# Substitutions in a minibinder against tyrocidine synthase 3

A lone tryptophan stands out in the site examined here on a domain of tyrocidine synthase 3 from Streptomyces. The site spans helices and loops, and the binder is a helical miniprotein of 73 residues.

Target sequence: MEATRTTTATAVRDVIAPLWCEALNVPEVADGDDFFALGGHSLAALHVMAAVEQTYQVELGGMRDIWENPTLGAFVAVVAALVAA

Starting binder sequence: SASSALSEEDKELVRRLFRRRARRFVRELKERGEDEIDEESLEEFEDYFRDAIEENEEIREIFKEVVEEIKSS

This is the structural model for those sequences.
């Protein structure tokens, strides 16, 4: 069902975008924004990953999830896939 | 602001993350038939977190605690 898939990704985005804002100390982020271009460091990435794992009770693969998926949209897609499984 | 000083909530979140990764790491070693944790395996585990460990001494201390826990298990 297309609506279910869209709702899941939208819900994940609504959780992750604020986490990025807090970790990066910026007021907002867009899908195309690159975590590292916004000043992200490994500490900020760990903080985001810890919060995601606590929220959804999933296990991320480590720093590679952000290195390989550095834009907000790409990272949201990774997390949404884990949550939907 | 003070990026090197973590709140107690932040430390607990990082601690939970490291412990989850450590449990997964140990499980993967056992699935490969490795019952002992050698230096090469520890370097692989540390590599996932190395930048954060180098950037923050409190995170480094938490990592050391988790490493001691899995070596004692």
């Amino acid at each position: 069902m297309e609506a279910t898939r869209t709702t899941t990704a939208t819900a994940v985005r609504d959780v992750i975008a604020p986490l990025w804002c807090e970790a990066l100390n910026v007021p907002e982020v867009a899908d195309g924004d690159d975590f590292f271009a916004l000043g992200g460091h490994s500490l900020a990435a760990l903080h985001v990953m810890a919060a995601v794992e606590q929220t959804y009770q999933v296990e991320l693969g480590g720093m590679r999830d952000i290195w390989e998926n550095p834009t907000l949209g790409a990272f949201v897609a990774v997390v949404a896939a884990l949550v939907a499984a | 602001s003070a990026s090197s000083a973590l709140s107690e909530e932040d430390k607990e979140l990082v601690r939970r993350l490291f412990r989850r990764r450590a449990r997964r790491f140990v499980r993967e070693l056992k699935e490969r038939g490795e019952d002992e944790i050698d230096e090469e395996s520890l370097e692989e585990f540390e590599d996932y977190f190395r930048d954060a460990i180098e950037e923050n001494e409190e995170i480094r201390e938490i990592f050391k605690e988790v490493v001691e826990e899995i070596k004692s298990s």

Every complex is a computed model, and every binding outcome is a prediction rather than a measurement. Substitutions always refer to the binder, and each variant is made from the running best and compared with it.

## A2N and D51E

Together, A2N and D51E are predicted to strengthen binding greatly, and both are carried forward. The starting design has no reliable placement on the target, whereas E51 in binder helix 2 now rests against target M63, R64 and W67. Binder N2, in a loop, makes no lasting contact. The longer reach of glutamate may explain the gain, although neither substitution is tested alone.

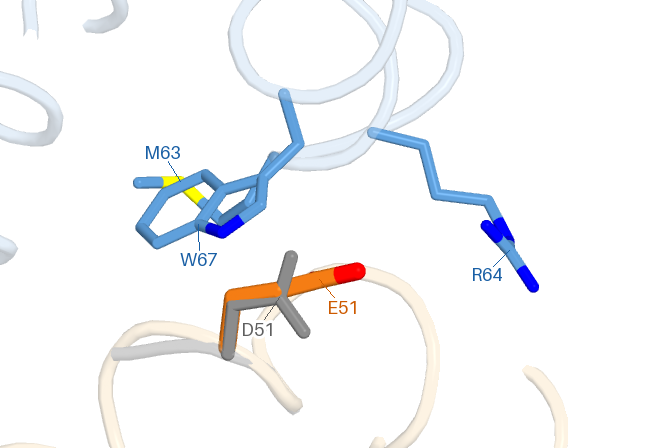
D51E near target M63, R64 and W67 (blue), with the old side chain gray, the new one orange and the old binder overlaid on the new pose. Here and below, any dashes link polar atoms that lie close in one sampled model; some don't hold up in repeat predictions, and the text doesn't count them.

## E51Q

E51Q is expected to reduce affinity. Glutamine retains target M63 and W67 but loses R64. Because the two side chains are similar in size, the negative charge probably helps hold glutamate beside the arginine.

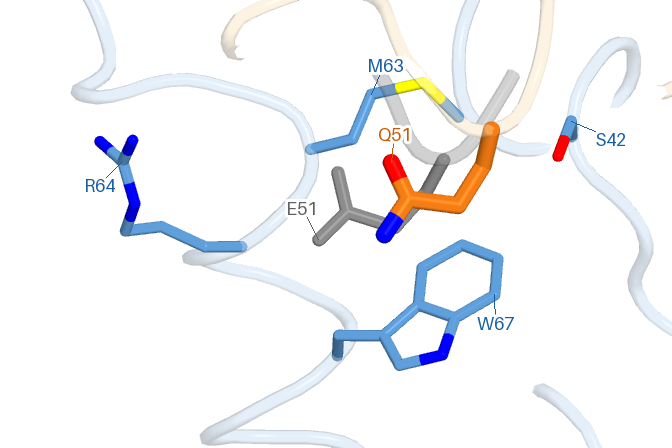
E51Q with target S42, M63, R64 and W67.

## I59V

With I59V in helix 3, the modelled interface deteriorates. Isoleucine lies against target S42 and L46, while valine, one carbon smaller, appears too short to maintain either contact.

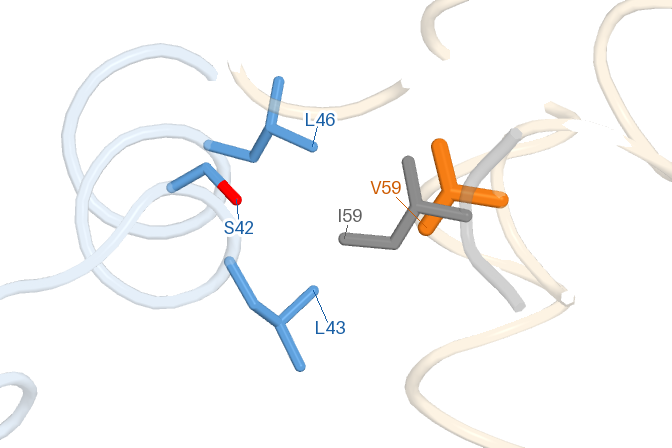
I59V beside target S42, L43 and L46.

## Y48M and E51Q

The variant carrying Y48M and E51Q is inferior by the score. Binder Y48, in helix 2, hydrogen-bonds to target E53 and covers the target loop at L60, G61 and G62. Methionine, lacking the ring and hydroxyl, preserves only the backbone hydrogen bond with target M63. Binder Q51 touches only target W67, so both substitutions may contribute.

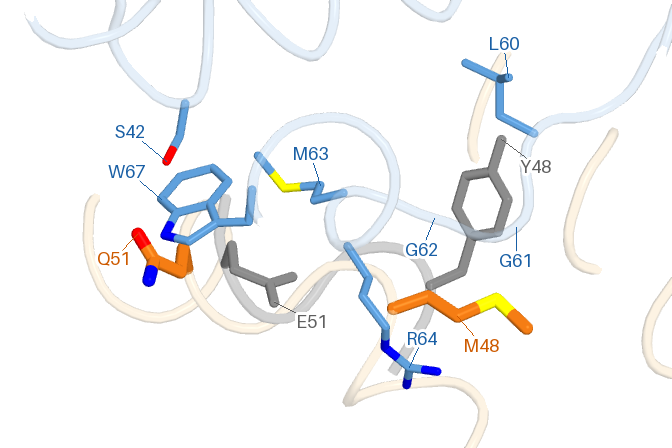
Y48M and E51Q with target L60 through R64 and W67.

## R20L and E51Y

Combining R20L with E51Y is predicted to weaken binding. Binder R20, in helix 1, only grazes target A50 and Q54, and leucine makes no persistent contact. Y51 still meets target M63, R64 and W67, but binder I59 loses target L46. The missing negative charge at position 51 is one plausible cause.

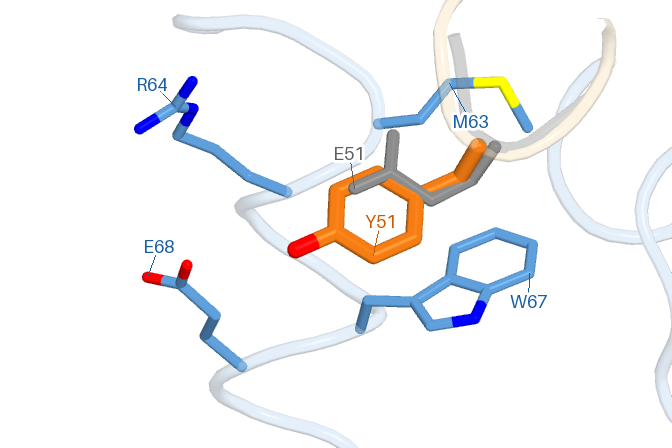
E51Y among target M63, R64, W67 and E68.

## R21Q and E57S

The modelled interface deteriorates with R21Q and E57S. In helix 1, position 21 trades a salt bridge with target E59 for hydrogen bonds to target E53 and the L60 backbone. Binder R24 also loses its bridge to E59, and binder Y48 its bond to E53. Position 57 in helix 3 stays out of the interface, suggesting that the new neutral bonds do not make up for the lost interactions.

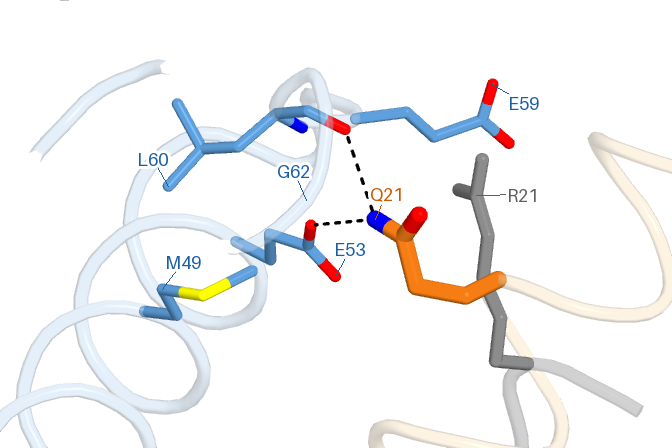
R21Q near target E53, E59 and L60.

## D10T

D10T is expected to reduce affinity sharply. Aspartate in helix 1 sits against target L43, whereas threonine merely brushes target H47. The effects reach helix 2, where binder Y48 loses both hydrogen bonds and E51 leaves target M63. Aspartate may help seat the binder, though its one local contact does not explain so large a loss.

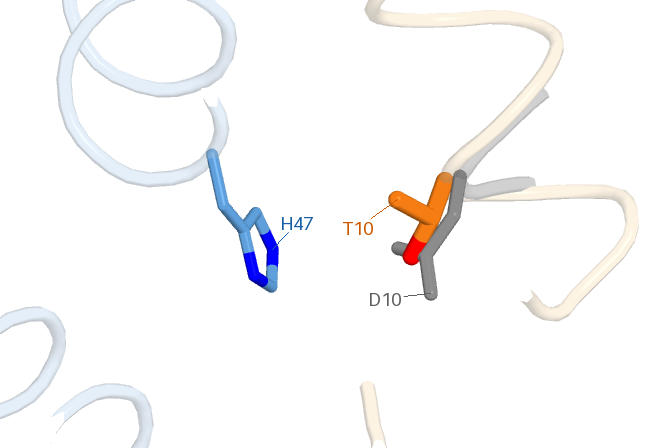
D10T and target H47, with the old binder overlaid on the new pose.

## Y48M and E51F

Pairing Y48M with E51F is predicted to weaken binding. Methionine again gives up the bond to target E53 and the packing along the loop. F51 reaches target F36 and keeps W67 but leaves M63 and R64. The added aromatic contact apparently cannot offset these losses.

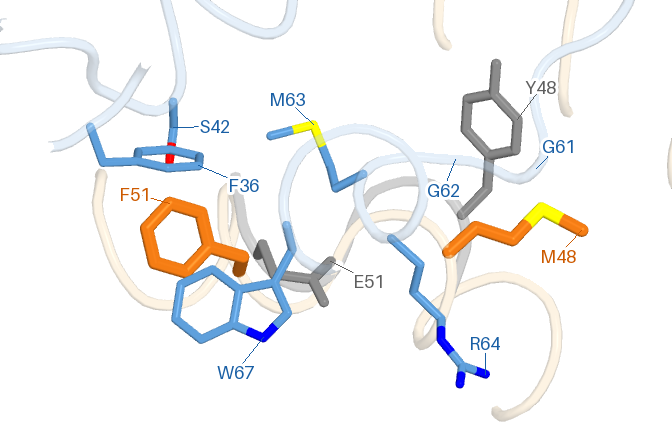
Y48M and E51F with target F36, G61 through R64 and W67.

## Y48H and I59Y

The Y48H and I59Y variant is far inferior by the score. It cannot be placed reliably, so no new contacts can be assigned. Histidine may cover the target loop poorly, and tyrosine may crowd target S42 and L46, but their effects cannot be separated.

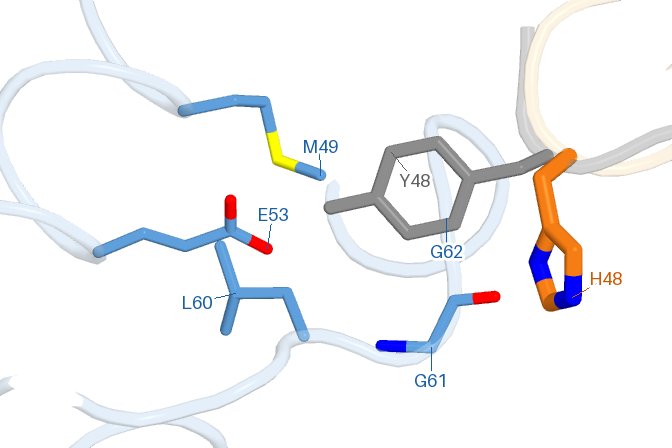
Y48H overlaid on the earlier design's pose, with target M49, E53 and L60 through G62.

## F49N

F49N makes the modelled interface deteriorate markedly. Phenylalanine in helix 2 contacts target L46, while the small, polar asparagine only skims target G62 and M63. The binder shifts, breaking the links from its R21 to target E59 and from its Y48 to target E53. Hydrophobic bulk here probably steadies the whole arrangement.

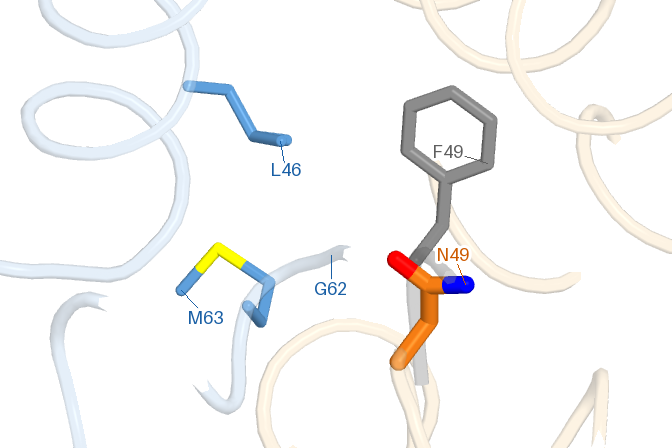
F49N with target L46, G62 and M63.

## L13F

L13F is expected to enhance affinity substantially, and this variant becomes the running best. Leucine in helix 1 touches only target H47, whereas phenylalanine spans L43, L46 and H47. The broad, nonpolar ring seems well matched to these leucines on the target helix.

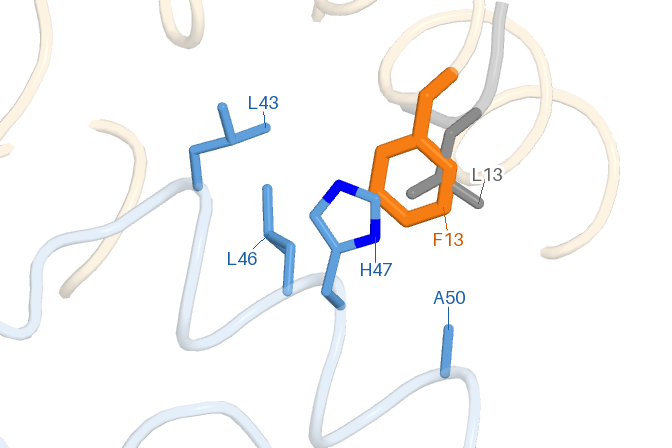
L13F beside target L43, L46, H47 and A50.

## Y48W

Y48W leaves predicted binding essentially unchanged and is not retained. Tryptophan adds packing against target M49, L60 and M63, and it hydrogen-bonds to the L60 backbone instead of E53. Meanwhile, binder F18 gains contact with target L46 as binder F49 loses it. The gains and losses appear to balance.

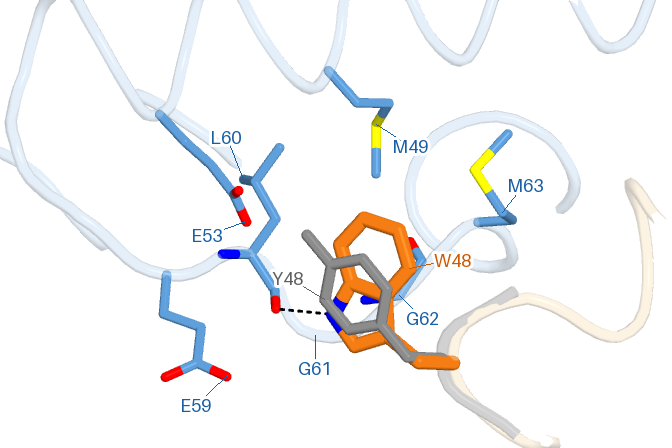
Y48W with target M49, E53 and E59 through M63.

## F13M and F18L

Introducing F13M and F18L is predicted to weaken binding severely. M13 keeps target H47 but loses both leucines, and binder L17, E51 and A52 each shed a contact. Position 18 in helix 1 has no stable target contact before or after, so any effect it has may act through the binder's own packing.

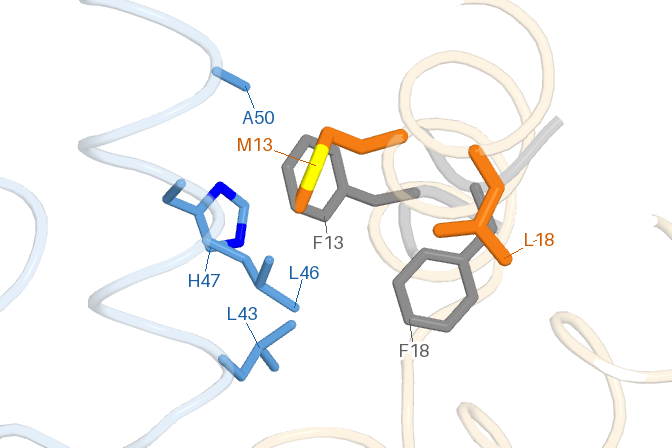
F13M and F18L with target L43, L46, H47 and A50.

## D47E and E51V

By the score, D47E with E51V is inferior to the running best. Binder D47 in helix 2 forms a salt bridge with target R64, which the longer glutamate scarcely touches. V51 loses both packing against R64 and a hydrogen bond to its backbone. A looser hold on this arginine is the likely cost.

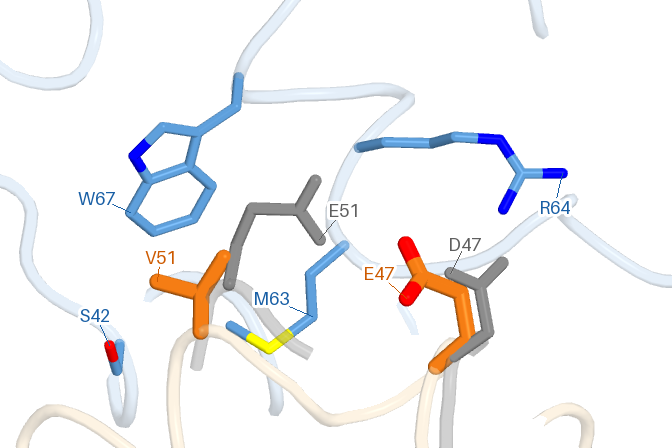
D47E and E51V near target S42, M63, R64 and W67.

## F13Y and E55T

The modelled interface deteriorates steeply with F13Y and E55T. Y13 retains only target H47, perhaps because its hydroxyl suits the leucine surface poorly. In helix 2, T55 keeps one hydrogen bond to target S42 but lacks glutamate's bond to the S42 backbone and its contact with target W67. Either substitution could account for the decline.

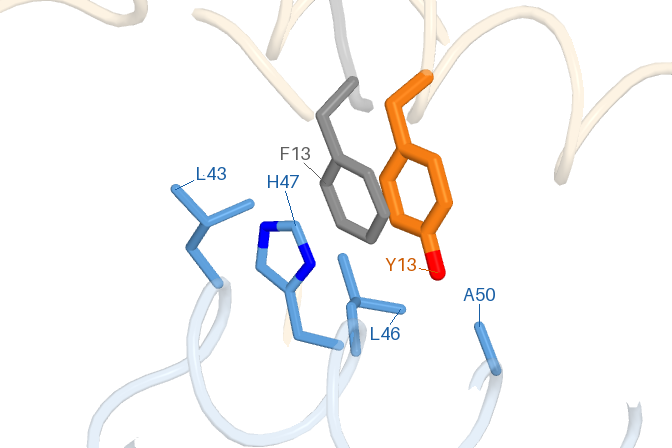
F13Y beside target L43, L46, H47 and A50.

## D47E and E51G

D47E combined with E51G is expected to reduce affinity. The salt bridge to target R64 disappears again. Glycine makes a backbone hydrogen bond to target S42 but has no side chain to lay against M63, R64 and W67, which is probably a poor exchange.

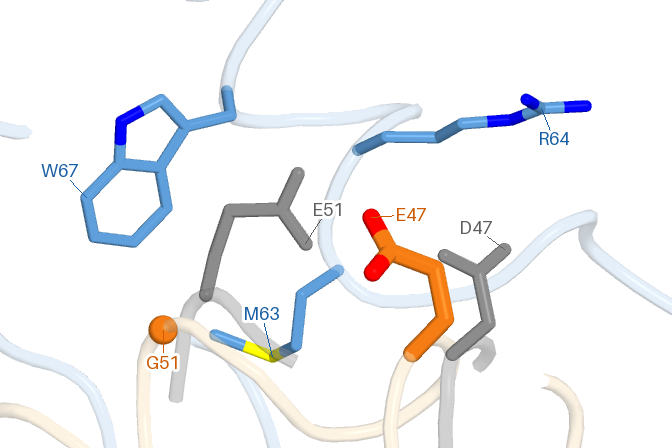
D47E and E51G with target M63, R64 and W67.

## F49W and I70M

With F49W and I70M the modelled interface improves, and both join the running best. W49 keeps target L46 and adds M63, although binder R21 loses a salt bridge to target E53. Neither residue at position 70, in helix 3, engages the target steadily. The larger ring could help by linking two hydrophobic residues, but its contribution is not isolated.

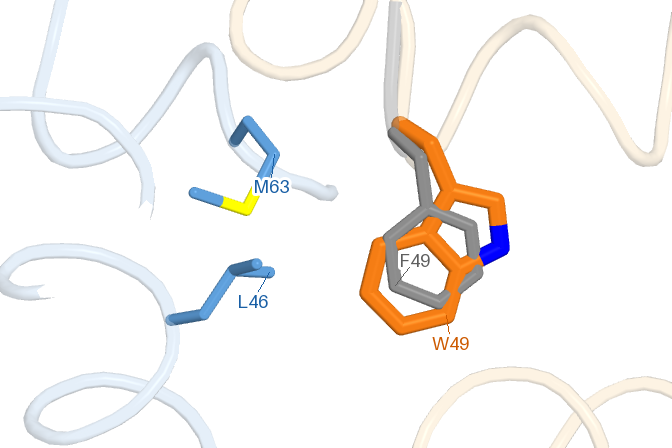
F49W with target L46 and M63.

## E44K and Y48M

E44K together with Y48M is predicted to weaken binding. Position 44 in helix 2 has no regular target partner with either charge. M48 loses target E53, G61 and G62, and binder E51 releases target R64. The result fits a preference for a large ring at position 48, though methionine is never tested alone.

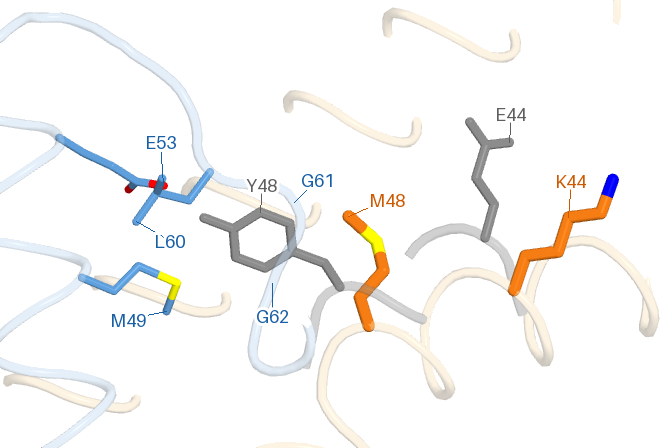
E44K and Y48M with target M49, E53 and L60 through G62.

## A2N, L13F, F49W, D51E and I70M combined

The best design overall carries these five substitutions and is predicted to bind far more strongly than the start, with a confidently modelled interface.

Final binder sequence: SNSSALSEEDKEFVRRLFRRRARRFVRELKERGEDEIDEESLEEFEDYWREAIEENEEIREIFKEVVEEMKSS

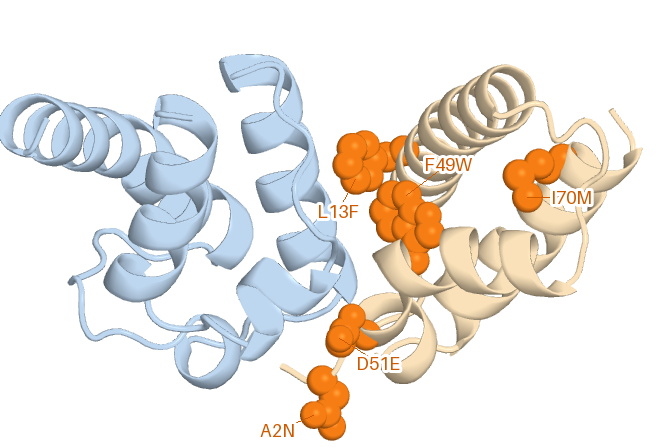
The final complex, with the target pale blue, the binder pale orange and the substituted side chains as orange spheres.

The predictions favor aromatic side chains over the target's hydrophobic surface: phenylalanine at binder position 13 against target L43, L46, H47 and A50, and tryptophan at 49 against target L46 and M63. Tyrosine or tryptophan at 48 covers the target's glycine loop, and isoleucine at 59 reaches target S42 and L46.

Around this core, they favor charged residues of suitable length. Binder D47 and E51 hold target R64, binder R21 and R24 pair with target E59, binder E55 bonds to target S42, and binder D10 rests on target L43.

The clearest changes to avoid in these models are threonine at 10, a small polar residue at 49, loss of charge at 51 and a shorter side chain at 59. Paired substitutions argue, less directly, against methionine or tyrosine at 13, glutamine at 21, glutamate at 47, methionine or histidine at 48 and threonine at 55.